# Minibinder design against bacterial glycerol-3-phosphate cytidylyltransferase

Target sequence: MLANETDKHWKIGYVSGSFDLFHIGHLRLLQRAKSRCDFLIAGVLTDELIFKHKGKVPVIPLNERMEIIESIKYVDKVDITTPDIIPKIEAWKKLKFDVMFTGDDHVGELYEEKILNGVGVDLIFFPYTKERSTTGIRKELAK

Starting binder: SLERRLRILERRIRRLSARLKRDGSNETLRENERVLRVYDVVEDAYDRENGRSGREERRERLFQ

This is the structural model for those sequences.
């Protein structure tokens, strides 16, 4: 079970997401993540990964989504999340973060968290907010 | 003893974690996972005989 609700502050944080149709939920996520670290890396999923996982092509192409995220004041660095770094350990090898903020409490990777904890990396579960979502925006536009 | 086996495995996991931090090799990653699987089995057996009171402290030593 991923750690949740701690007062700890880290040096380098990482959060990855689609960030398609950027909305206040994305902004609050980045704000909360940045409040917990000195330097925040935002990973942006490739169009291919989004299609593979959600069955839909993103509305905004990768290069534009990255430019938008790079402009957000809470984000210190943007990185492309390609399939090879979907495993959290591979992302850590690439980015050397001290904490990853994740909406995924993926139980099937039991030893992944232990191995990361062993190298000094924490995984923190951030609850999803329902104020606004890309899915909800798509539904509203399709009316 | 199960306690002795647990301490040997703890030392091995610490060494593997330190090596993984230095070079990130997939060989070290796979070995770390293998040793953790054995550790869990031995730890469960130890706790069945001795209770779970020391479990949190062992994990803090190992992962902090």

All structures and effects on binding described here were computed by a prediction model, not measured.

## 1. L36->W

For L36->W, the model expected binding to hold at the level of the starting binder, which remained the working design. In the binder's second helix, L36 had rested against target Y111, K114 and I115. The larger tryptophan reached Y111 and K114 but not I115. Elsewhere, binder L29 picked up target I86, while binder N26 lost its hydrogen bond to target K93, so gains and losses may have cancelled.

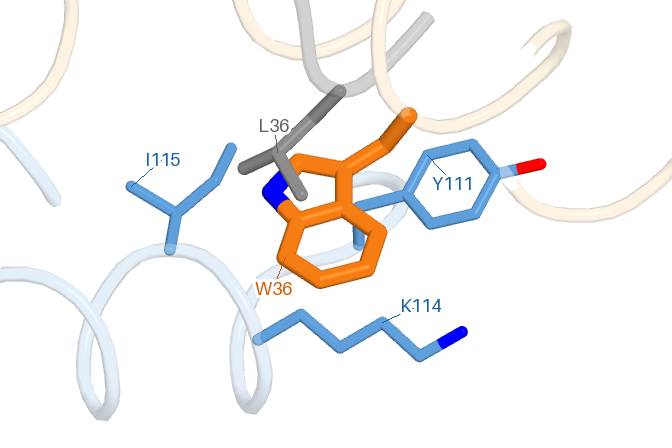
L36->W beside target Y111, K114 and I115, with the old side chain gray, the new one orange and target residues blue. Only one of the repeated predictions is pictured each time, with dashes for its possible hydrogen bonds; the discussion ignores those that don't recur across predictions.

## 2. R59->E + F63->I

Per the model, binding after R59->E + F63->I moved sharply downward, and the edits were dropped. Binder R59, in the third helix, had sat near the like charge of target K114, while F63 in the tail lay against target K114 and N117. Glutamate should in principle relieve that repulsion, but the variant could not be placed reliably on the target. Losing the aromatic ring may have mattered, though the edits were not separated.

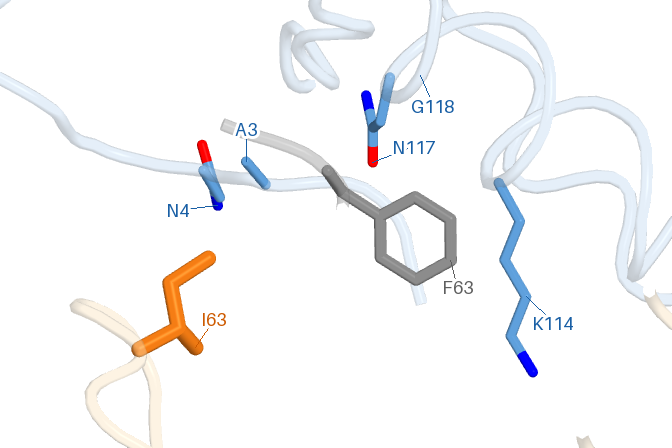
F63->I near target K114, N117 and G118, with the variant overlaid on the earlier pose.

## 3. L20->A + R59->K

The L20->A + R59->K variant was predicted to bind worse than the working design and was set aside. L20, in the binder's first helix, had made a hydrophobic contact with target V119. No dependable binding arrangement emerged for the variant. Since lysine preserved the charge at 59, the shortened side chain at 20 was the likelier cause.

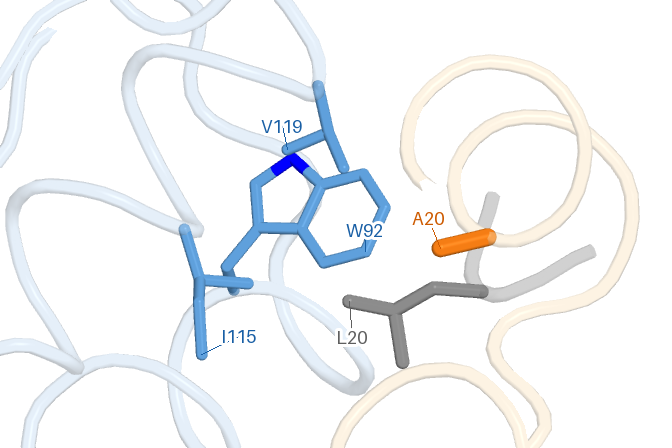
L20->A near target W92, I115 and V119.

## 4. D40->T

For D40->T, the model expected binding to fall, so the working design stayed unchanged. From the second helix, binder D40 had leaned on target Y111, hydrogen-bonded to it and formed a salt bridge with target K114. Neutral threonine cannot make that salt bridge, which may explain why the model was unsure of the complex in this background.

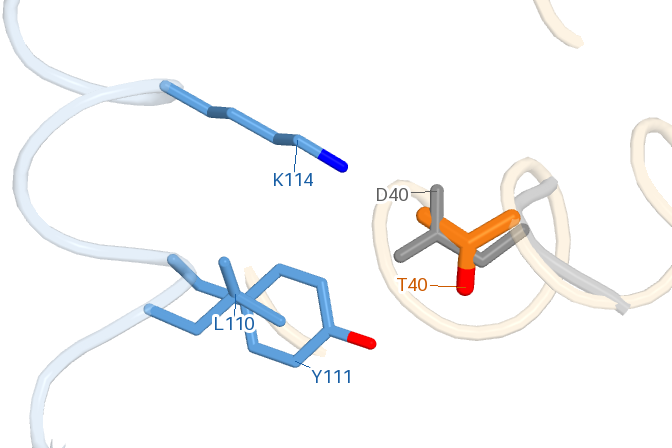
D40->T near target Y111 and K114, with the variant overlaid on the earlier pose.

## 5. L20->Y + E33->N + R37->K + F63->Y

Predicted binding after L20->Y + E33->N + R37->K + F63->Y moved far downward, and nothing was kept. Binder E33 and R37 had both touched target Y111 from the second helix, while L20 met target V119 and F63 met target K114 and N117. With all these sites altered and no trustworthy model of the complex, the loss could not be traced to any one edit.

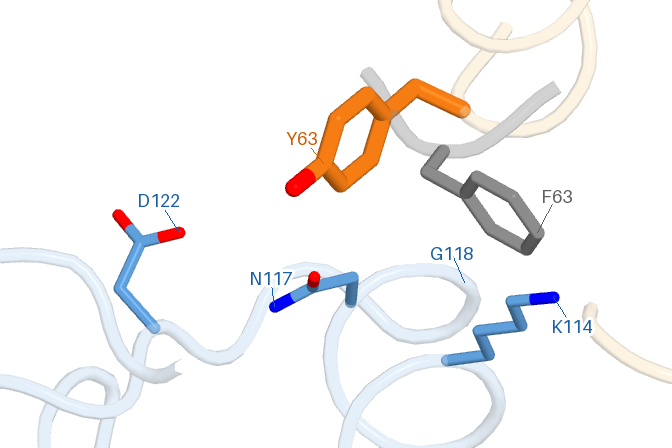
F63->Y near target K114, N117 and D122, with the variant overlaid on the earlier pose.

## 6. K21->L + G24->Q + L29->W

The model judged K21->L + G24->Q + L29->W a worse binder than the working design, and it was discarded. Binder K21 had lain against target V119, the backbone of loop residue G24 had hydrogen-bonded to target K93, and L29 had nestled against target I89 and I115. The variant's position on the target was uncertain. Glutamine may have strained a turn suited to glycine, or tryptophan may have crowded the isoleucines.

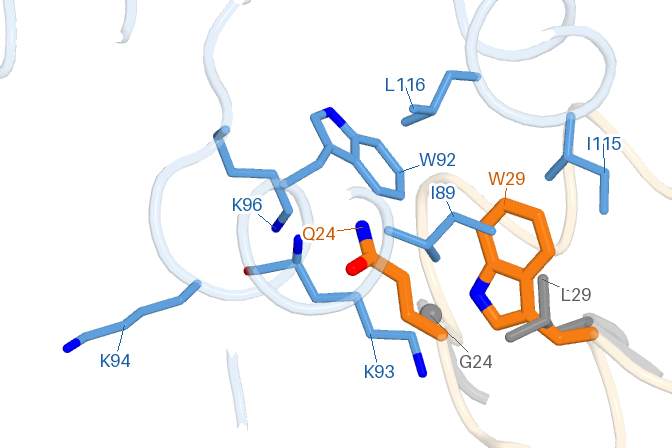
L29->W and G24->Q near target I89, K93 and I115, with the variant overlaid on the earlier pose.

## 7. E33->K + L36->W + D40->T + R55->K

For E33->K + L36->W + D40->T + R55->K, the model expected binding to rise, and this became the working design. Binder residue 33 traded its contact with target Y111 for a salt bridge to target E109. W36 covered target Y111, K114 and I115, and binder N32 now reached I115 too. T40 only grazed Y111, and residue 55 had no lasting contact before or after.

On their own, L36->W had been neutral and D40->T unfavorable. The new salt bridge plausibly compensated for the one lost at 40, but it was not tested alone.

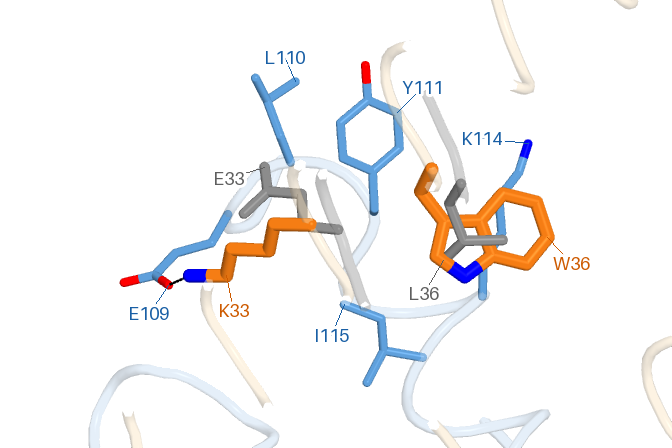
L36->W and E33->K beside target E109, Y111, K114 and I115.

## 8. D44->A + R52->G + Q64->N

Per the model, binding after D44->A + R52->G + Q64->N moved upward, and all three edits were carried forward. None of these binder positions, in the second helix, the following loop and the tail, touched the target consistently before or after. Contacts therefore did not explain the gain. Alanine favors helices and glycine eases turns, so an effect on the binder's own fold was possible.

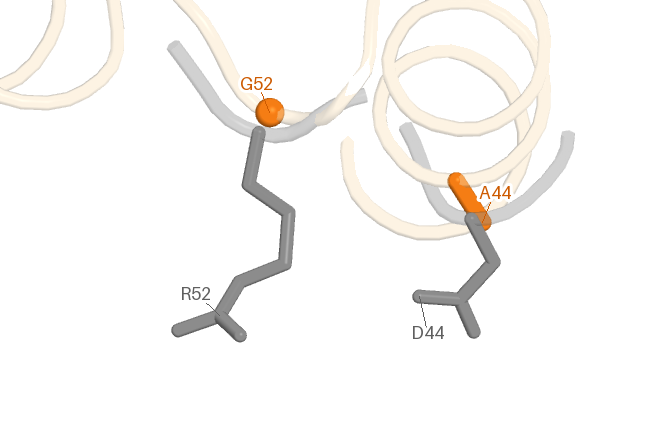
D44->A and R52->G, with no target residue close enough to be drawn.

## 9. S17->I + L20->M + T40->W

Scored against the working design, S17->I + L20->M + T40->W was about equivalent in predicted binding and was not adopted. Binder S17, L20 and T40 had met target G118, V119 and, faintly, Y111. The variant docked differently, with I17 on target D38, M20 on target K34 and W40 on target F39. The tie thus said little about whether these larger side chains suited the original site.

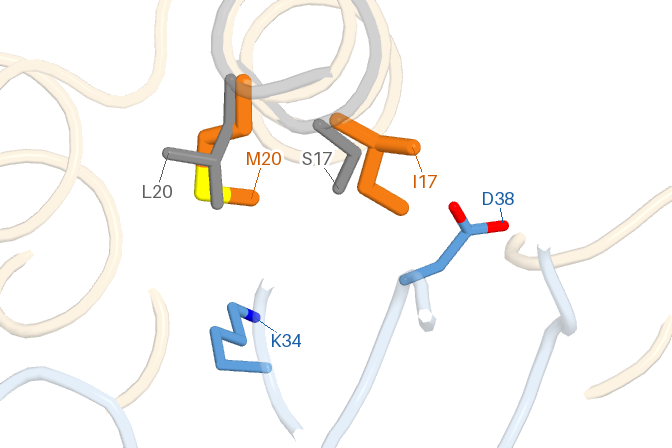
L20->M and S17->I near target K34 and D38, with the old binder overlaid on the new pose.

## 10. L20->A + L29->I + K33->F + R59->K

For L20->A + L29->I + K33->F + R59->K, the model expected binding to fall steeply, and the edits were rejected. Binder F33 spread across target I86, Y111, E112 and I115, and T40 settled onto Y111, but the salt bridge to target E109 was gone. A20 only brushed target W92 and V119, I29 kept target I89 but lost I115, and K59 gave up a faint contact with target N117. The new aromatic packing apparently could not repay these combined losses.

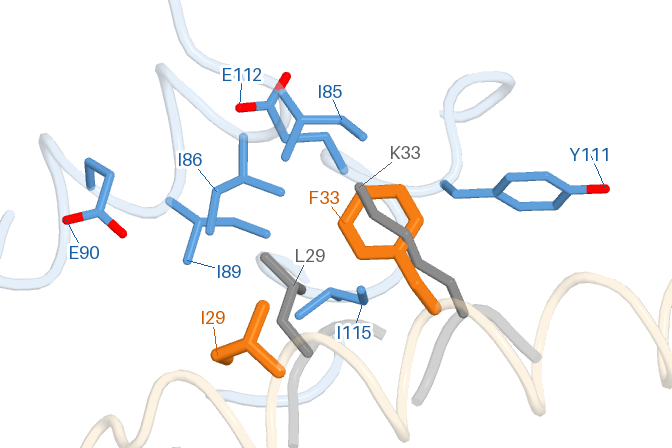
K33->F and L29->I among target I86, I89, Y111, E112 and I115.

## 11. F63->R

Predicted binding after F63->R moved upward, and the variant became the working design. Binder F63 had by now been resting on target N117 and G118. Arginine still lay against N117, but also hydrogen-bonded to it and formed a salt bridge with target D122. Binder R59 again came near target K114, a like charge, without erasing the gain. This single edit suggested that a long, positive hydrogen-bond donor suited this polar patch better than a ring.

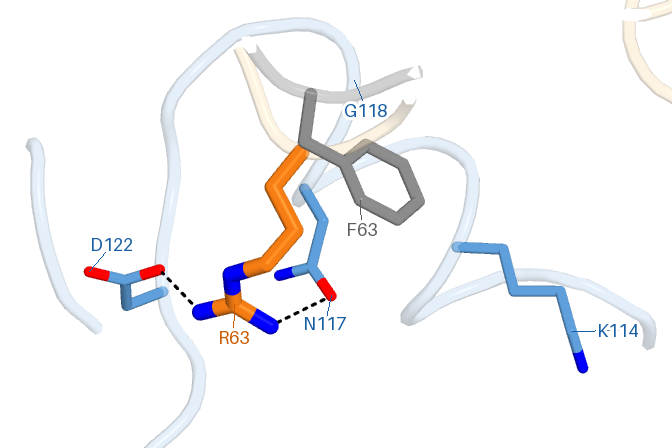
F63->R beside target N117, G118 and D122.

## 12. S17->P + L29->F

The S17->P + L29->F variant was judged far worse in predicted binding and was not kept. Binder S17 had sat against target G118, and L29 against target I89 and I115. The model found no convincing placement for the variant. Proline lacks the amide hydrogen that a helix relies on and may have distorted the first helix, while phenylalanine may have fitted the isoleucines poorly.

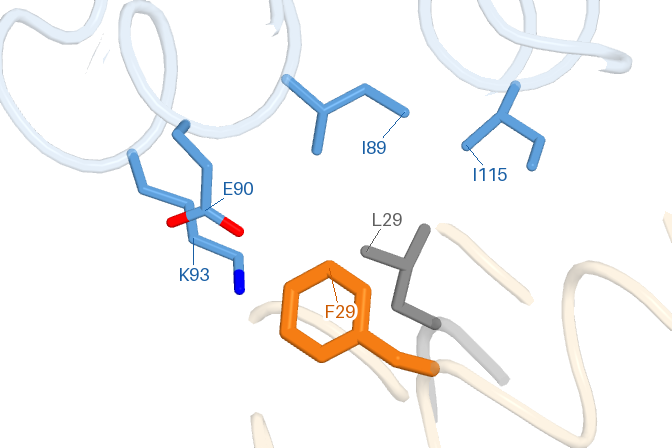
L29->F near target I89, K93 and I115, with the variant overlaid on the earlier pose.

## 13. L20->V + L29->R + R63->F

For L20->V + L29->R + R63->F, the model expected a large fall in binding, so the working design stood. The edits shortened the binder side chain facing target V119, put a charge where leucine had met target I89 and I115, and removed the groups that bonded to target N117 and D122. No reliable complex was obtained. Phenylalanine at 63 had supported a modelled complex earlier, so the leucine replacements probably contributed.

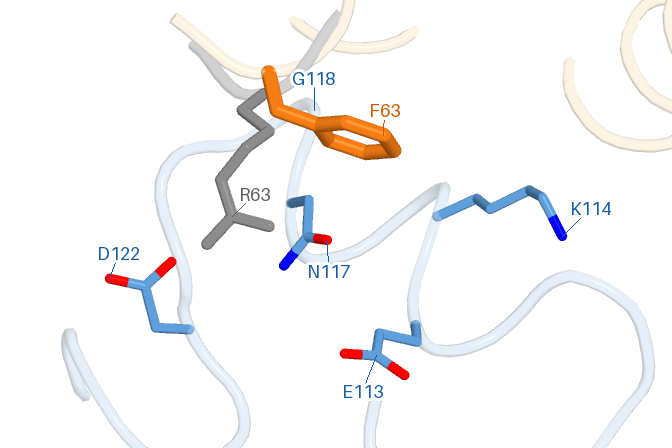
R63->F near target N117, G118 and D122, with the variant overlaid on the earlier pose.

## 14. S17->W + W36->F + R63->H

Per the model, binding after S17->W + W36->F + R63->H moved strongly downward, and these edits were also dropped. They added bulk where binder S17 had met target G118 and shrank the ring covering target Y111, K114 and I115. Histidine, shorter than arginine and mostly neutral, was unlikely to keep the salt bridge to target D122. The docking was too uncertain to show which change mattered most.

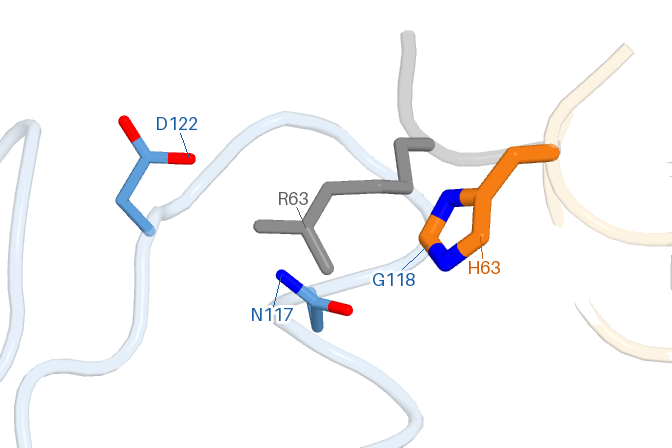
R63->H near target N117, G118 and D122.

## 15. R37->K

R37->K was scored against the working design, and its predicted binding was about the same, so arginine stayed. Both binder side chains lay against target Y111. Each offers a long aliphatic stem and a positive tip, which suggested that this contact did not depend on arginine's guanidinium group.

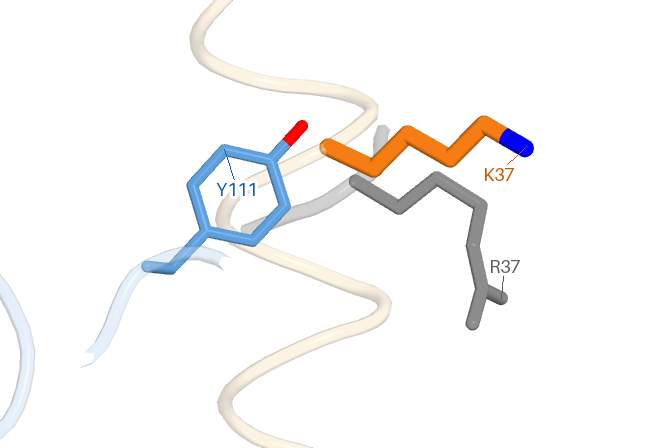
R37->K beside target Y111.

## 16. R4->A + N32->L

For R4->A + N32->L, the model expected binding to rise, and both edits entered the working design. Binder residue 4, in the first helix, made no persistent contact in either form. Residue 32, in the second, touched target I115 both before and after. Leucine is a better hydrophobic partner for isoleucine than asparagine and also favors helices, making it the likelier source of the gain, though it was not isolated.

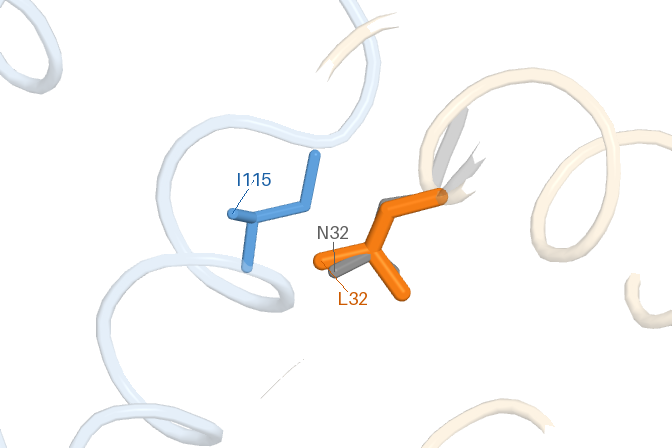
N32->L beside target I115.

## 17. W36->F + N64->Q

Modelled binding after W36->F + N64->Q moved sharply downward, and neither edit was retained. Binder W36 had covered target Y111, K114 and I115. The terminal N64 had by this stage acquired a backbone-to-backbone hydrogen bond with target N117 and a contact with target V119. The variant could not be docked with confidence. Both variants containing F36 fared poorly, hinting at a poor fit, but size alone was no explanation because leucine had served there at the start.

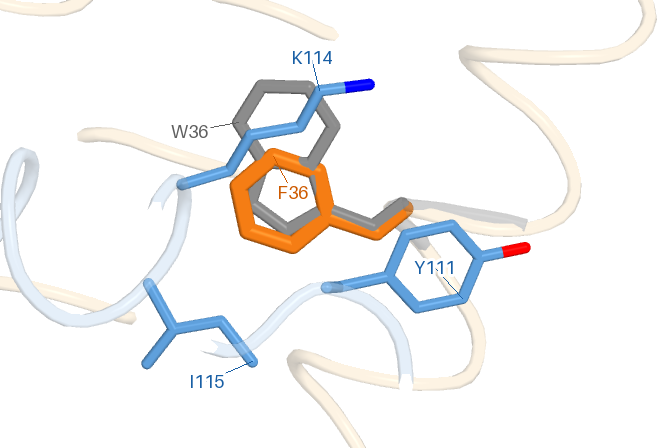
W36->F near target Y111, K114 and I115, with the variant overlaid on the earlier pose.

## 18. R37->K + R59->K + E60->R + L62->F

The model judged binding of R37->K + R59->K + E60->R + L62->F far worse, and the working design was kept. Binder K37 still met target Y111, as when it was neutral alone. In the third helix, residue 59 lost a faint contact with target K114, residue 60 remained out of steady contact, and F62 skimmed only target N117 where leucine had also skimmed G118.

Beyond the edited positions, binder R63 lost its hydrogen bond and packing with N117, and N64 left target V119. The third-helix edits therefore seemed to have displaced the tail.

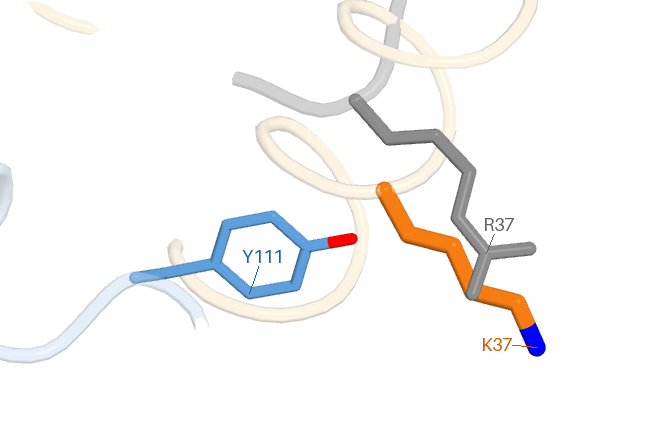
R37->K beside target Y111.

## What the predictions favored

Design 16 was the best overall, with a confidently modelled interface and far better predicted binding than the starting binder. It carried R4->A + N32->L + E33->K + L36->W + D40->T + D44->A + R52->G + R55->K + F63->R + Q64->N.

Final binder: SLEARLRILERRIRRLSARLKRDGSNETLRELKRVWRVYTVVEAAYDRENGGSGKEERRERLRN

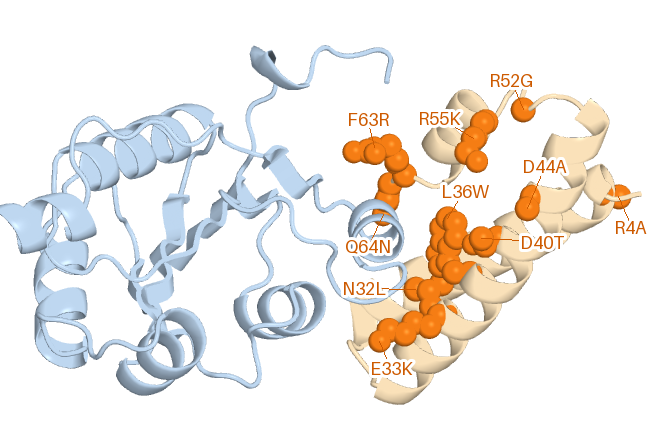
The final complex, with the target pale blue, the binder pale orange and side chains that differ from the start as orange spheres.

The predictions favored a hydrophobic center: binder L20 on target W92 and V119, L29 on target I89 and I115, L32 on I115, and W36 across target Y111, K114 and I115. Binder S17 sat against target G118 and K21 against V119, while either arginine or lysine at 37 served for Y111.

Around that center, they favored matched polar groups. Binder K33 paired with target E109, and the G24 backbone and N26 hydrogen-bonded to target K93. Arginine at 63, the only gain isolated to one edit, engaged target N117 and D122, with binder N64 also holding N117 and V119.

The predictions argued against replacing L29, shrinking L20, putting phenylalanine at 36 or proline at 17, and disturbing the tail, although this evidence came from combined edits. They also disfavored removing a salt bridge, as at binder position 40, without a compensating interaction elsewhere.